The binder covers a surface of the UPF0235 protein Ping_3043 where a strand near the N-terminus lies beside the loops and short helix of the C-terminal end. This surface offers hydrophobic side chains and exposed backbone, bordered by glutamates. The binder is a 122-residue nanobody (VHH).

Target sequence: MAVDNLQYEGEDLLLRLVLQPKSSRDQFIGLLGDELKIAITAPPVDGKANAHLIKFLSKQFKVAKGAIIIEKGLLSRHKRVRVCAPKKMPEFFNSLNE

Starting nanobody: DVQLVESGGGLVQPGGSLRLSCAASGFTSNSYIMGWFRQAPGKEREFIGAILVRSGLTWYAYSEKGRFTISRDNSKNTLYLQMNSLRPEDTAVYYCAANIDGSFRPSSYQYWGQGTLVTVSS

Predicted structure:
């Protein structure tokens, strides 16, 4: 399976994401086409969703928040995100059935 | 004893295709990553792409989009690299590697094969 929502540039992981804000819990949902769907509890207002996404990814990949960079889609549910030198693969990726 | 053995290298003309194999043995679980790397003469080793053994999820170096495909035969514990539209600059020793520490990082591979030479020349 080719997965365009994950690529590597140097030591950095590049992700194509789609957010589901105002969810009951933060979690990876699954692959939706060429995007990785992520639920977050934050409302979709004034950067709150972005800050919450950064915090979630920071914990999941075990990197500092500064290592999570939203490169495109700051005002959109559809985002391109860089995770600098991720130290841990979230278990979600091991449990995907393809 | 983890062992990785590459095969399938050889001489191929520009524009041609080649499939490399990596036979893996000695792993006690399916919770690891297998990857392909290459090293051209005088250059640093370059990450090509990887696969999660358990889920089959693949990912590639940004620069390698579109020409190389990674797959795996679970029943034979064999990793493949299908290379198409080969160019002289693809000439390198190609390495199979395994990452058991759970990181996505190309610098986190602990087990390495001996390599197989691919030469792309007319």
């Amino acid at each position: 399976m080719a997965v365009d929502n994950l690529q590597y540039e140097g030591e950095d992981l590049l992700l194509r994401l789609v957010l589901q804000p105002k969810s009951s819990r933060d979690q990876f949902i699954g692959l939706l086409g060429d995007e990785l769907k992520i639920a977050i509890t934050a409302p979709p207002v004034d950067g709150k969703a972005n800050a919450h996404l950064i915090k979630f990814l920071s914990k999941q990949f075990k990197v500092a928040k500064g290592a999570i960079i939203i490169e495109k889609g700051l005002l959109s549910r559809h985002k391109r995100v860089r995770v600098c030198a991720p130290k841990k693969m979230p278990e979600f990726f091991n449990s995907l059935n393809e | 004893d983890v062992q990785l053995v590459e095969s399938g290298g050889g001489l191929v003309q520009p524009g041609g295709s080649l499939r490399l194999s990596c036979a893996a043995s000695g792993f006690t679980s399916n919770s690891y990553i297998m990857g392909w790397f290459r090293q051209a003469p005088g250059k640093e080793r370059e990450f090509i792409g990887a696969i999660l053994v358990r889920s089959g999820l693949t990912w590639y170096a940004y620069s390698e989009k579109g020409r190389f495909t990674i797959s795996r035969d679970n029943s034979k514990n064999t990793l493949y690299l299908q290379m198409n539209s080969l160019r002289p600059e693809d000439t390198a020793v190609y390495y199979c590697a395994a990452n058991i520490d759970g990181s996505f990082r190309p610098s986190s591979y602990q087990y390495w094969g001996q390599g197989t030479l691919v030469t792309v020349s007319s």

All structures and effects on binding described here are computed, not measured. Residues are numbered sequentially along each chain, without an antibody numbering scheme. Each trial makes substitutions in the parent, the best design up to that point.

At the start, the binder's framework residues Tyr60 and Tyr62 form backbone hydrogen bonds with target Tyr8. CDR2 lies against the region around target Phe93, while CDR3 reaches target Glu11 and Met89 and sets its Phe104 among hydrophobic side chains.

## Trial 1: Ser107Thr

With Ser107Thr in place, predicted binding is about the same as the parent's. The CDR3 serine hydrogen-bonds to target Glu11, which threonine only grazes, and nearby backbone bonds to target Tyr8 also disappear. These contacts seem to contribute little here. Ser107 stays.

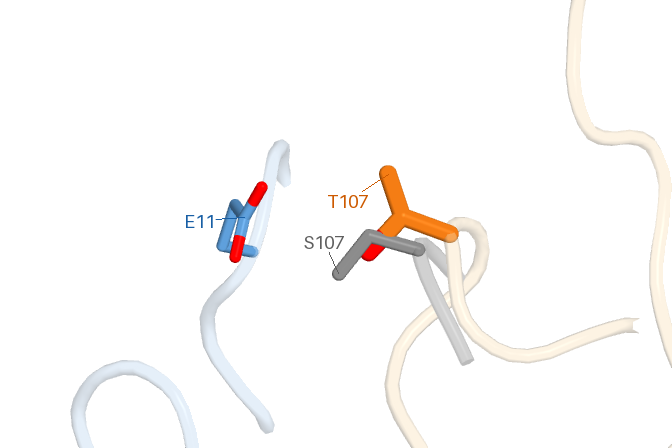
Ser107Thr beside target Glu11, with the old side chain in gray, the new one in orange and the target in blue. In every panel, a dashed line is a polar contact in that particular model; only those that persist from model to model count as bonds in the text.

## Trial 2: Gly102Leu

Binding-wise, the Gly102Leu variant is predicted to be greatly improved. This CDR3 position keeps its backbone hydrogen bond with target Met89. Elsewhere, binder Ser31 gains a hydrogen bond to target Asn94, and binder Arg105 a salt bridge with target Glu11. Replacing a flexible glycine may steady the loop in its bound shape. The variant becomes the parent.

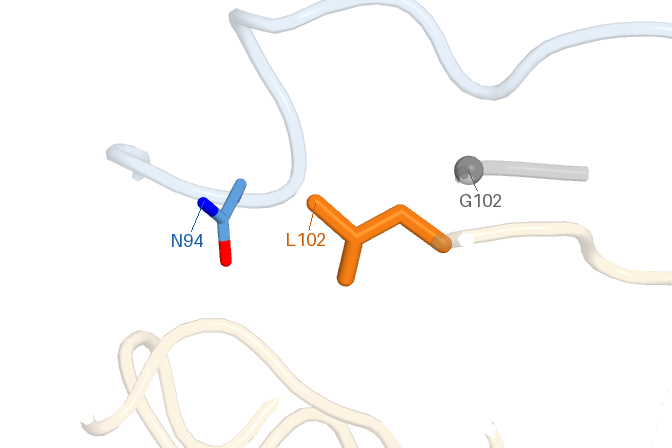
Gly102Leu beside target Asn94.

## Trial 3: Leu52Val/Trp59Phe/Phe104Trp

If we introduce Leu52Val/Trp59Phe/Phe104Trp, we see tighter predicted binding. The smaller CDR2 residues touch less of the target, with Val52 retaining target Met89 and Phe59 target Leu6. In CDR3, Trp104 keeps the phenylalanine's hydrophobic partners, adds target Pro86 and Pro90, and forms a backbone bond with target Lys87. The larger ring plausibly fills the site better, although this trial cannot separate the substitutions. All three carry forward.

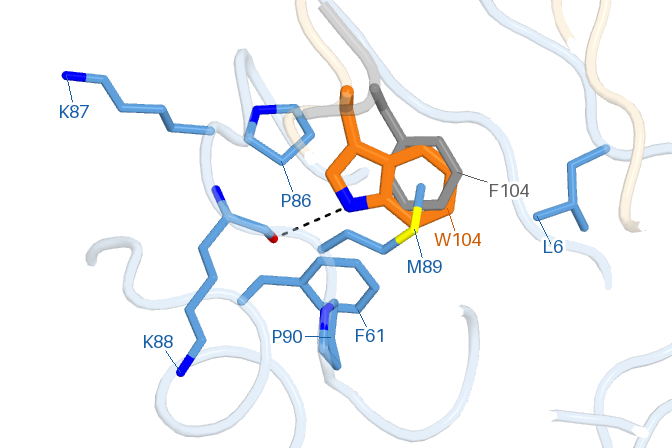
Phe104Trp among target Leu6, Phe61 and Pro86 through Pro90.

## Trial 4: Ser55Met

The Ser55Met variant's computed affinity sinks below the parent's. In CDR2, serine hydrogen-bonds to the backbone of target Phe93, and its own backbone bonds to target Asn97. Methionine trades these for packing against target Phe92 and Phe93, while binder Arg54 loses its salt bridges. A small polar residue seems better suited, and Ser55 stays.

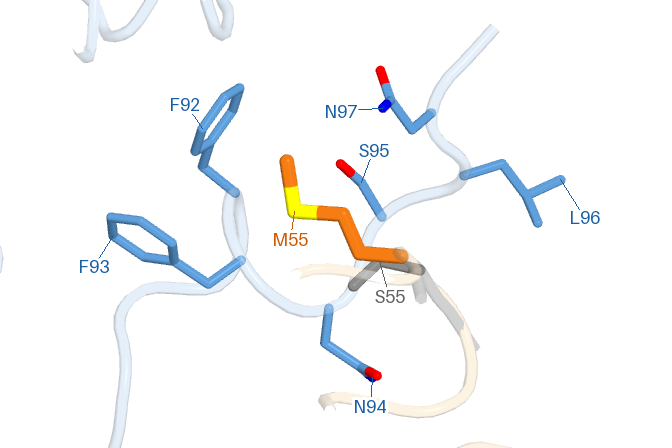
Ser55Met against target Phe92 through Asn97.

## Trial 5: Ser31Thr/Arg54Glu/Leu102Thr

With Ser31Thr/Arg54Glu/Leu102Thr in place, modelled binding roughly matches the parent's. Position 31 in CDR1 loses its bond to target Asn94, and Glu54 brings negative charge near target Glu91 and Glu98, the arginine's former partners. Thr102 preserves the backbone bond with target Met89. New CDR3 contacts might compensate, but the level result is not clearly explained. The parent stays.

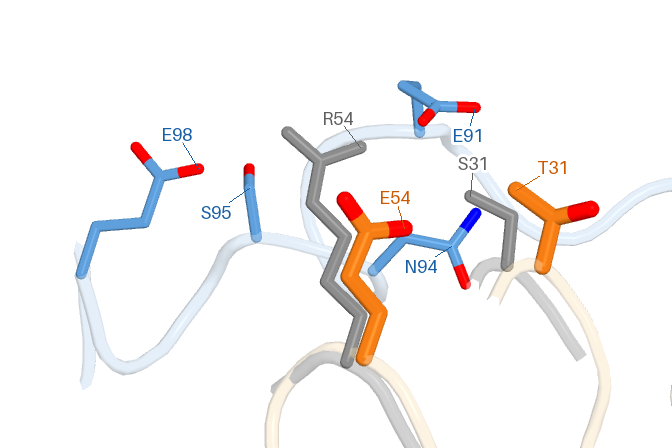
Arg54Glu and Ser31Thr near target Glu91, Asn94, Ser95 and Glu98.

## Trial 6: Arg54Val/Phe59Trp/Trp104Phe

Binding-wise, Arg54Val/Phe59Trp/Trp104Phe is predicted to be severely impaired. Valine cannot form the arginine's salt bridges, and Phe104 lets go of target Pro86, Lys87 and Pro90. Trp59 adds packing against target Tyr8 and Met89, apparently too little to offset losses in both loops. The set is dropped.

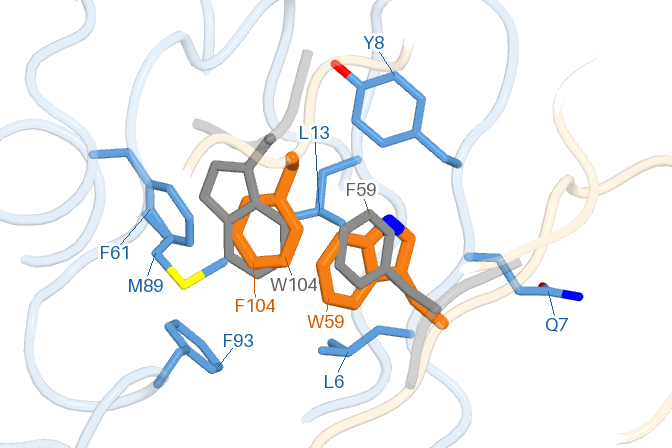
Trp104Phe and Phe59Trp among target Leu6, Tyr8, Leu13, Phe61, Met89 and Phe93.

## Trial 7: Ser55Arg/Arg105Tyr/Pro106Leu

Introducing Ser55Arg/Arg105Tyr/Pro106Leu gives much looser predicted binding. In the parent, Ser55 and Arg105 hydrogen-bond to the target's backbone, and Pro106 rests on target Tyr8. The variant cannot be placed reliably on the target, so its contacts are unknown and no single substitution can be blamed. None is kept.

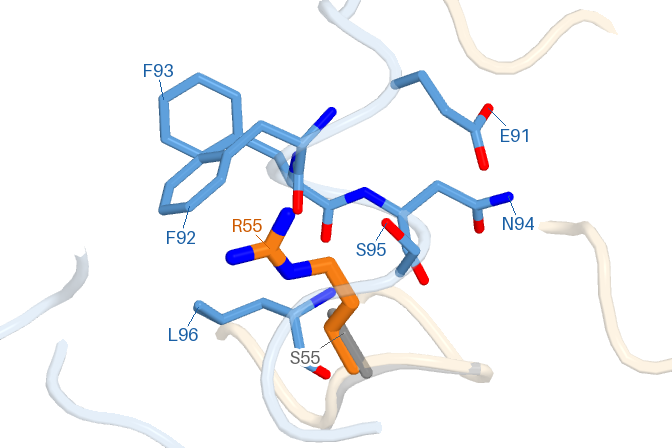
Ser55Arg, with the variant laid onto the parent's pose, near target Glu91 through Leu96.

## Trial 8: Val52Phe/Trp104Phe

The Val52Phe/Trp104Phe variant's affinity is expected to fall below the parent's. Phe52 reaches further, to target Phe93 and Asn94. Phe104, however, leaves target Leu6, Phe61, Pro90 and Phe93 and meets target Glu11 and Asp12, probably poorer company for a nonpolar ring. The parent is retained.

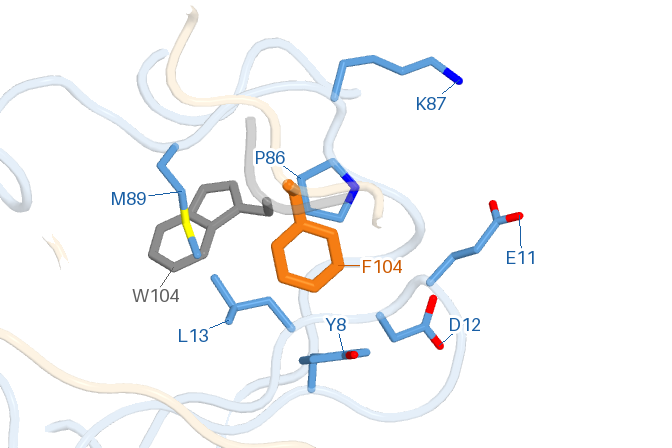
Trp104Phe with target Tyr8, Glu11, Asp12, Leu13, Pro86, Lys87 and Met89.

## Trial 9: Val52Tyr/Ser103Gln

With Val52Tyr/Ser103Gln in place, predicted binding is weaker than the parent's. Tyr52 exchanges target Met89 for Phe93 and Asn94, and Gln103 lacks the serine's hydrogen bond to the backbone of target Lys87. Binder Leu102 also loses its backbone bond with target Met89, suggesting that the added bulk displaces CDR3. Neither substitution is kept.

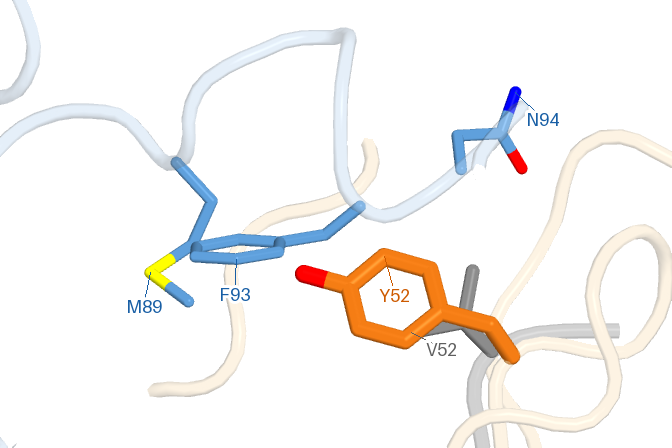
Val52Tyr beside target Met89, Phe93 and Asn94.

## Trial 10: Trp104Tyr

In terms of computed binding, the Trp104Tyr variant is impaired. Tyrosine keeps much of the packing and gains a backbone hydrogen bond to target Tyr8, but loses target Leu6, Pro90 and the backbone bond with Lys87. This lone substitution isolates the value of tryptophan, whose broader ring probably spans the site better. Trp104 stays.

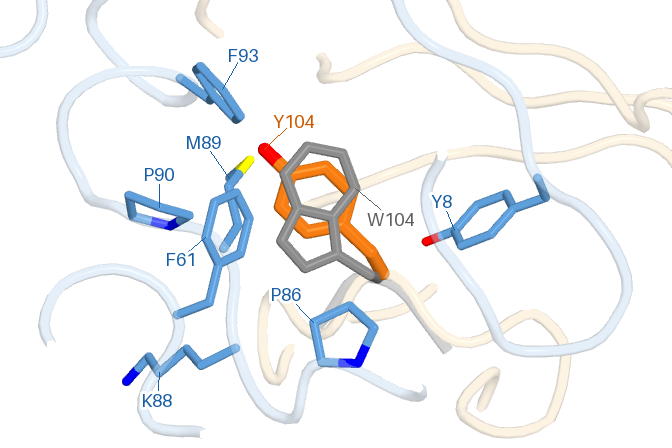
Trp104Tyr among target Tyr8, Phe61, Pro86, Lys88, Met89, Pro90 and Phe93.

## Trial 11: Arg54Ala

If we introduce Arg54Ala, modelled binding loosens. Alanine still touches target Asn94 but cannot pair with target Glu91 or Glu98. Charge may not be the whole explanation, since glutamate is tolerated alongside other substitutions in trial 5, so a long polar side chain may matter too. Arg54 stays.

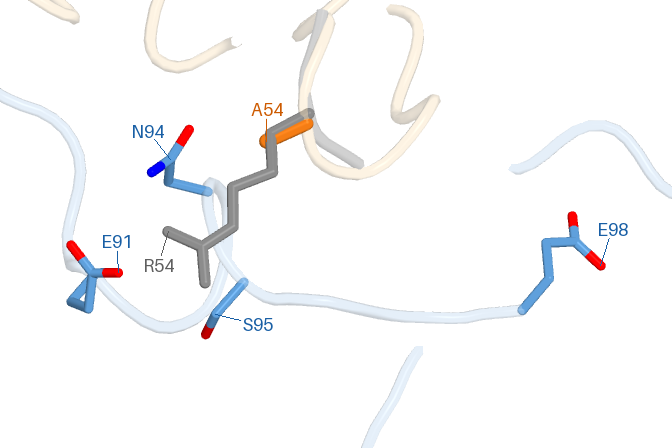
Arg54Ala near target Glu91, Asn94, Ser95 and Glu98.

## Trial 12: Ser31His/Leu102Trp/Trp104Ile

The Ser31His/Leu102Trp/Trp104Ile variant's predicted affinity drops below the parent's. His31 and Trp102 gain hydrogen bonds to target Glu91, which loses its salt bridge with binder Arg54. Ile104 no longer reaches target Leu6, Tyr8, Pro90 or Phe93. Gains at the rim apparently fail to replace this central packing, and the set is discarded.

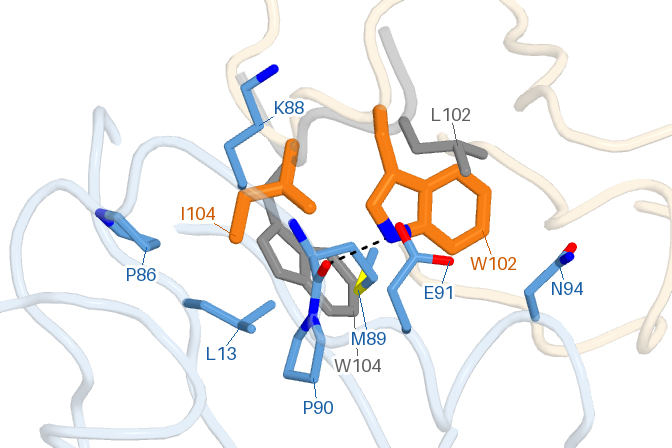
Trp104Ile and Leu102Trp with target Leu13, Pro86, Lys88 through Glu91, and Asn94.

## Trial 13: Gly56Met/Thr58Trp

With Gly56Met/Thr58Trp in CDR2, computed binding is essentially unchanged. Position 56 only brushes the target either way. Trp58 swaps a hydrogen bond to target Asn5 for packing and adds a backbone bond with target Asp4. Extra contact along this N-terminal edge seems to offer little, and the parent stays.

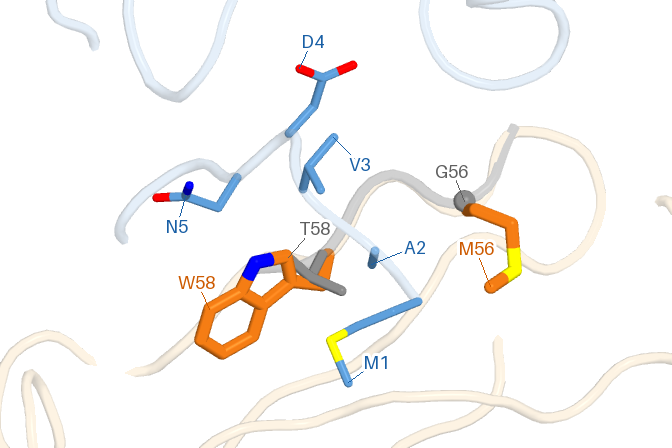
Thr58Trp and Gly56Met beside target Met1 through Asn5.

## Trial 14: Ile33Pro/Ser107Gly

Binding-wise, the Ile33Pro/Ser107Gly variant is predicted to be improved. Pro33 in CDR1 gives up the isoleucine's packing against target Met89. In CDR3, where the parent's Ser107 has no lasting contact, the Gly107 backbone hydrogen-bonds to target Glu11. Proline may stiffen one loop, or glycine may let the other settle closer, but their effects are not separated. Both carry forward.

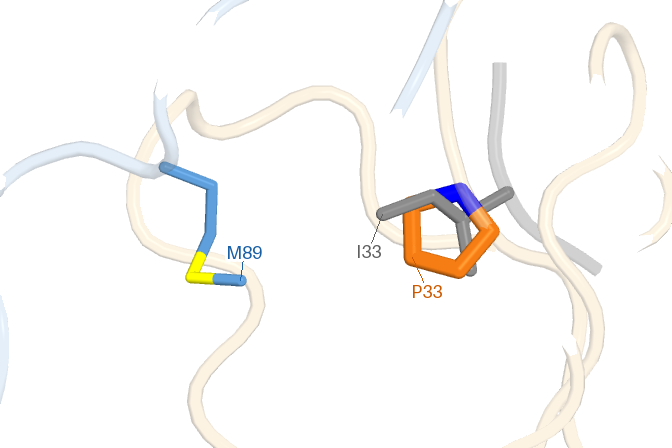
Ile33Pro near target Met89.

## Trial 15: Ser55Tyr/Arg105His/Gly107Leu

If we introduce Ser55Tyr/Arg105His/Gly107Leu, we see far looser predicted binding. The replaced residues all make polar contacts: Ser55 with target Phe93 and Asn97, Arg105 with target Glu11 and Pro86, and Gly107 with target Glu11. No dependable bound structure emerges, so disruption of these contacts is only a possible cause. The parent stays.

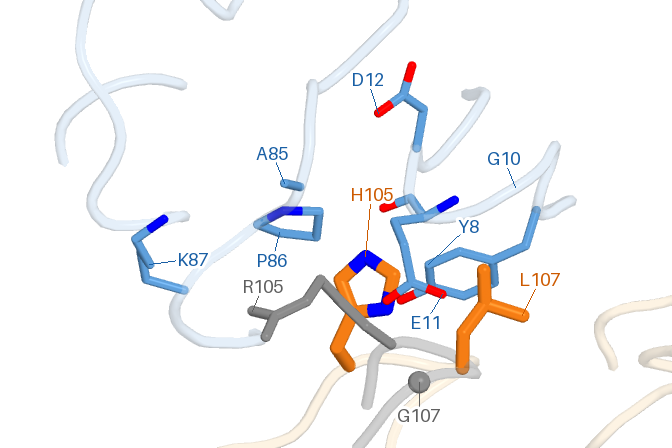
Arg105His and Gly107Leu, with the variant laid onto the parent's pose, near target Tyr8, Gly10 through Asp12, and Ala85 through Lys87.

## Trial 16: Ser55Thr

The Ser55Thr variant's modelled affinity sinks below the parent's. Threonine keeps a hydroxyl but bonds to the backbone of target Leu96 instead of Phe93, and binder Leu57 loses its packing against target Phe93. Even an added methyl group seems enough to shift this part of CDR2. Ser55 stays.

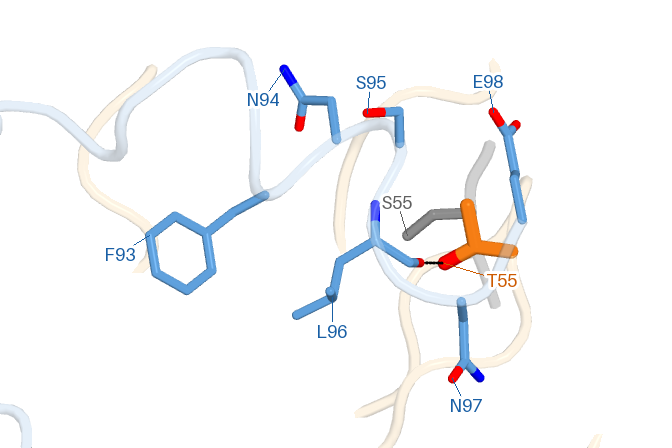
Ser55Thr against target Phe93 through Glu98.

## What the target wants

The best design comes from trial 14 and carries Ile33Pro/Leu52Val/Trp59Phe/Gly102Leu/Phe104Trp/Ser107Gly. Its interface is modelled with confidence, and it is predicted to bind far better than the starting nanobody.

Final sequence: DVQLVESGGGLVQPGGSLRLSCAASGFTSNSYPMGWFRQAPGKEREFIGAIVVRSGLTFYAYSEKGRFTISRDNSKNTLYLQMNSLRPEDTAVYYCAANIDLSWRPGSYQYWGQGTLVTVSS

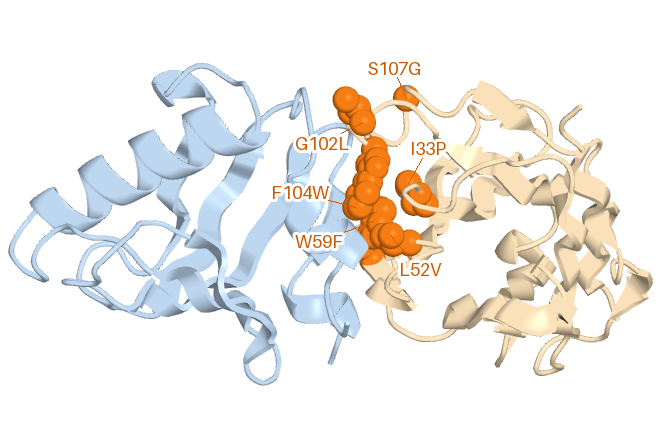
The final complex, with the target in pale blue, the binder in pale orange and side chains that differ from the start as orange spheres.

In CDR3, the predictions favor tryptophan at binder position 104, which lies against target Met89, Phe93 and Asn94 in the final model. Every variant that replaces it fares worse. Position 102, whose backbone pairs with target Met89, does much better with leucine than glycine, and threonine is tolerated in one combination. Binder Arg105 and Gly107 hold target Glu11, though neither residue is tested alone.

In CDR2, the predictions favor a small hydrogen-bonding serine at 55, against the backbone of target Phe93, and arginine over alanine at 54, facing target Glu91 and Glu98. The framework pairing of Tyr60 and Tyr62 with target Tyr8 is present at both start and finish, but these residues are never substituted.

The predictions argue against larger residues at binder position 55, smaller ones at 104 and, less certainly, aromatics at 52. They favor preserving the central hydrophobic packing and the nearby backbone hydrogen bonds over adding bulk at the edges.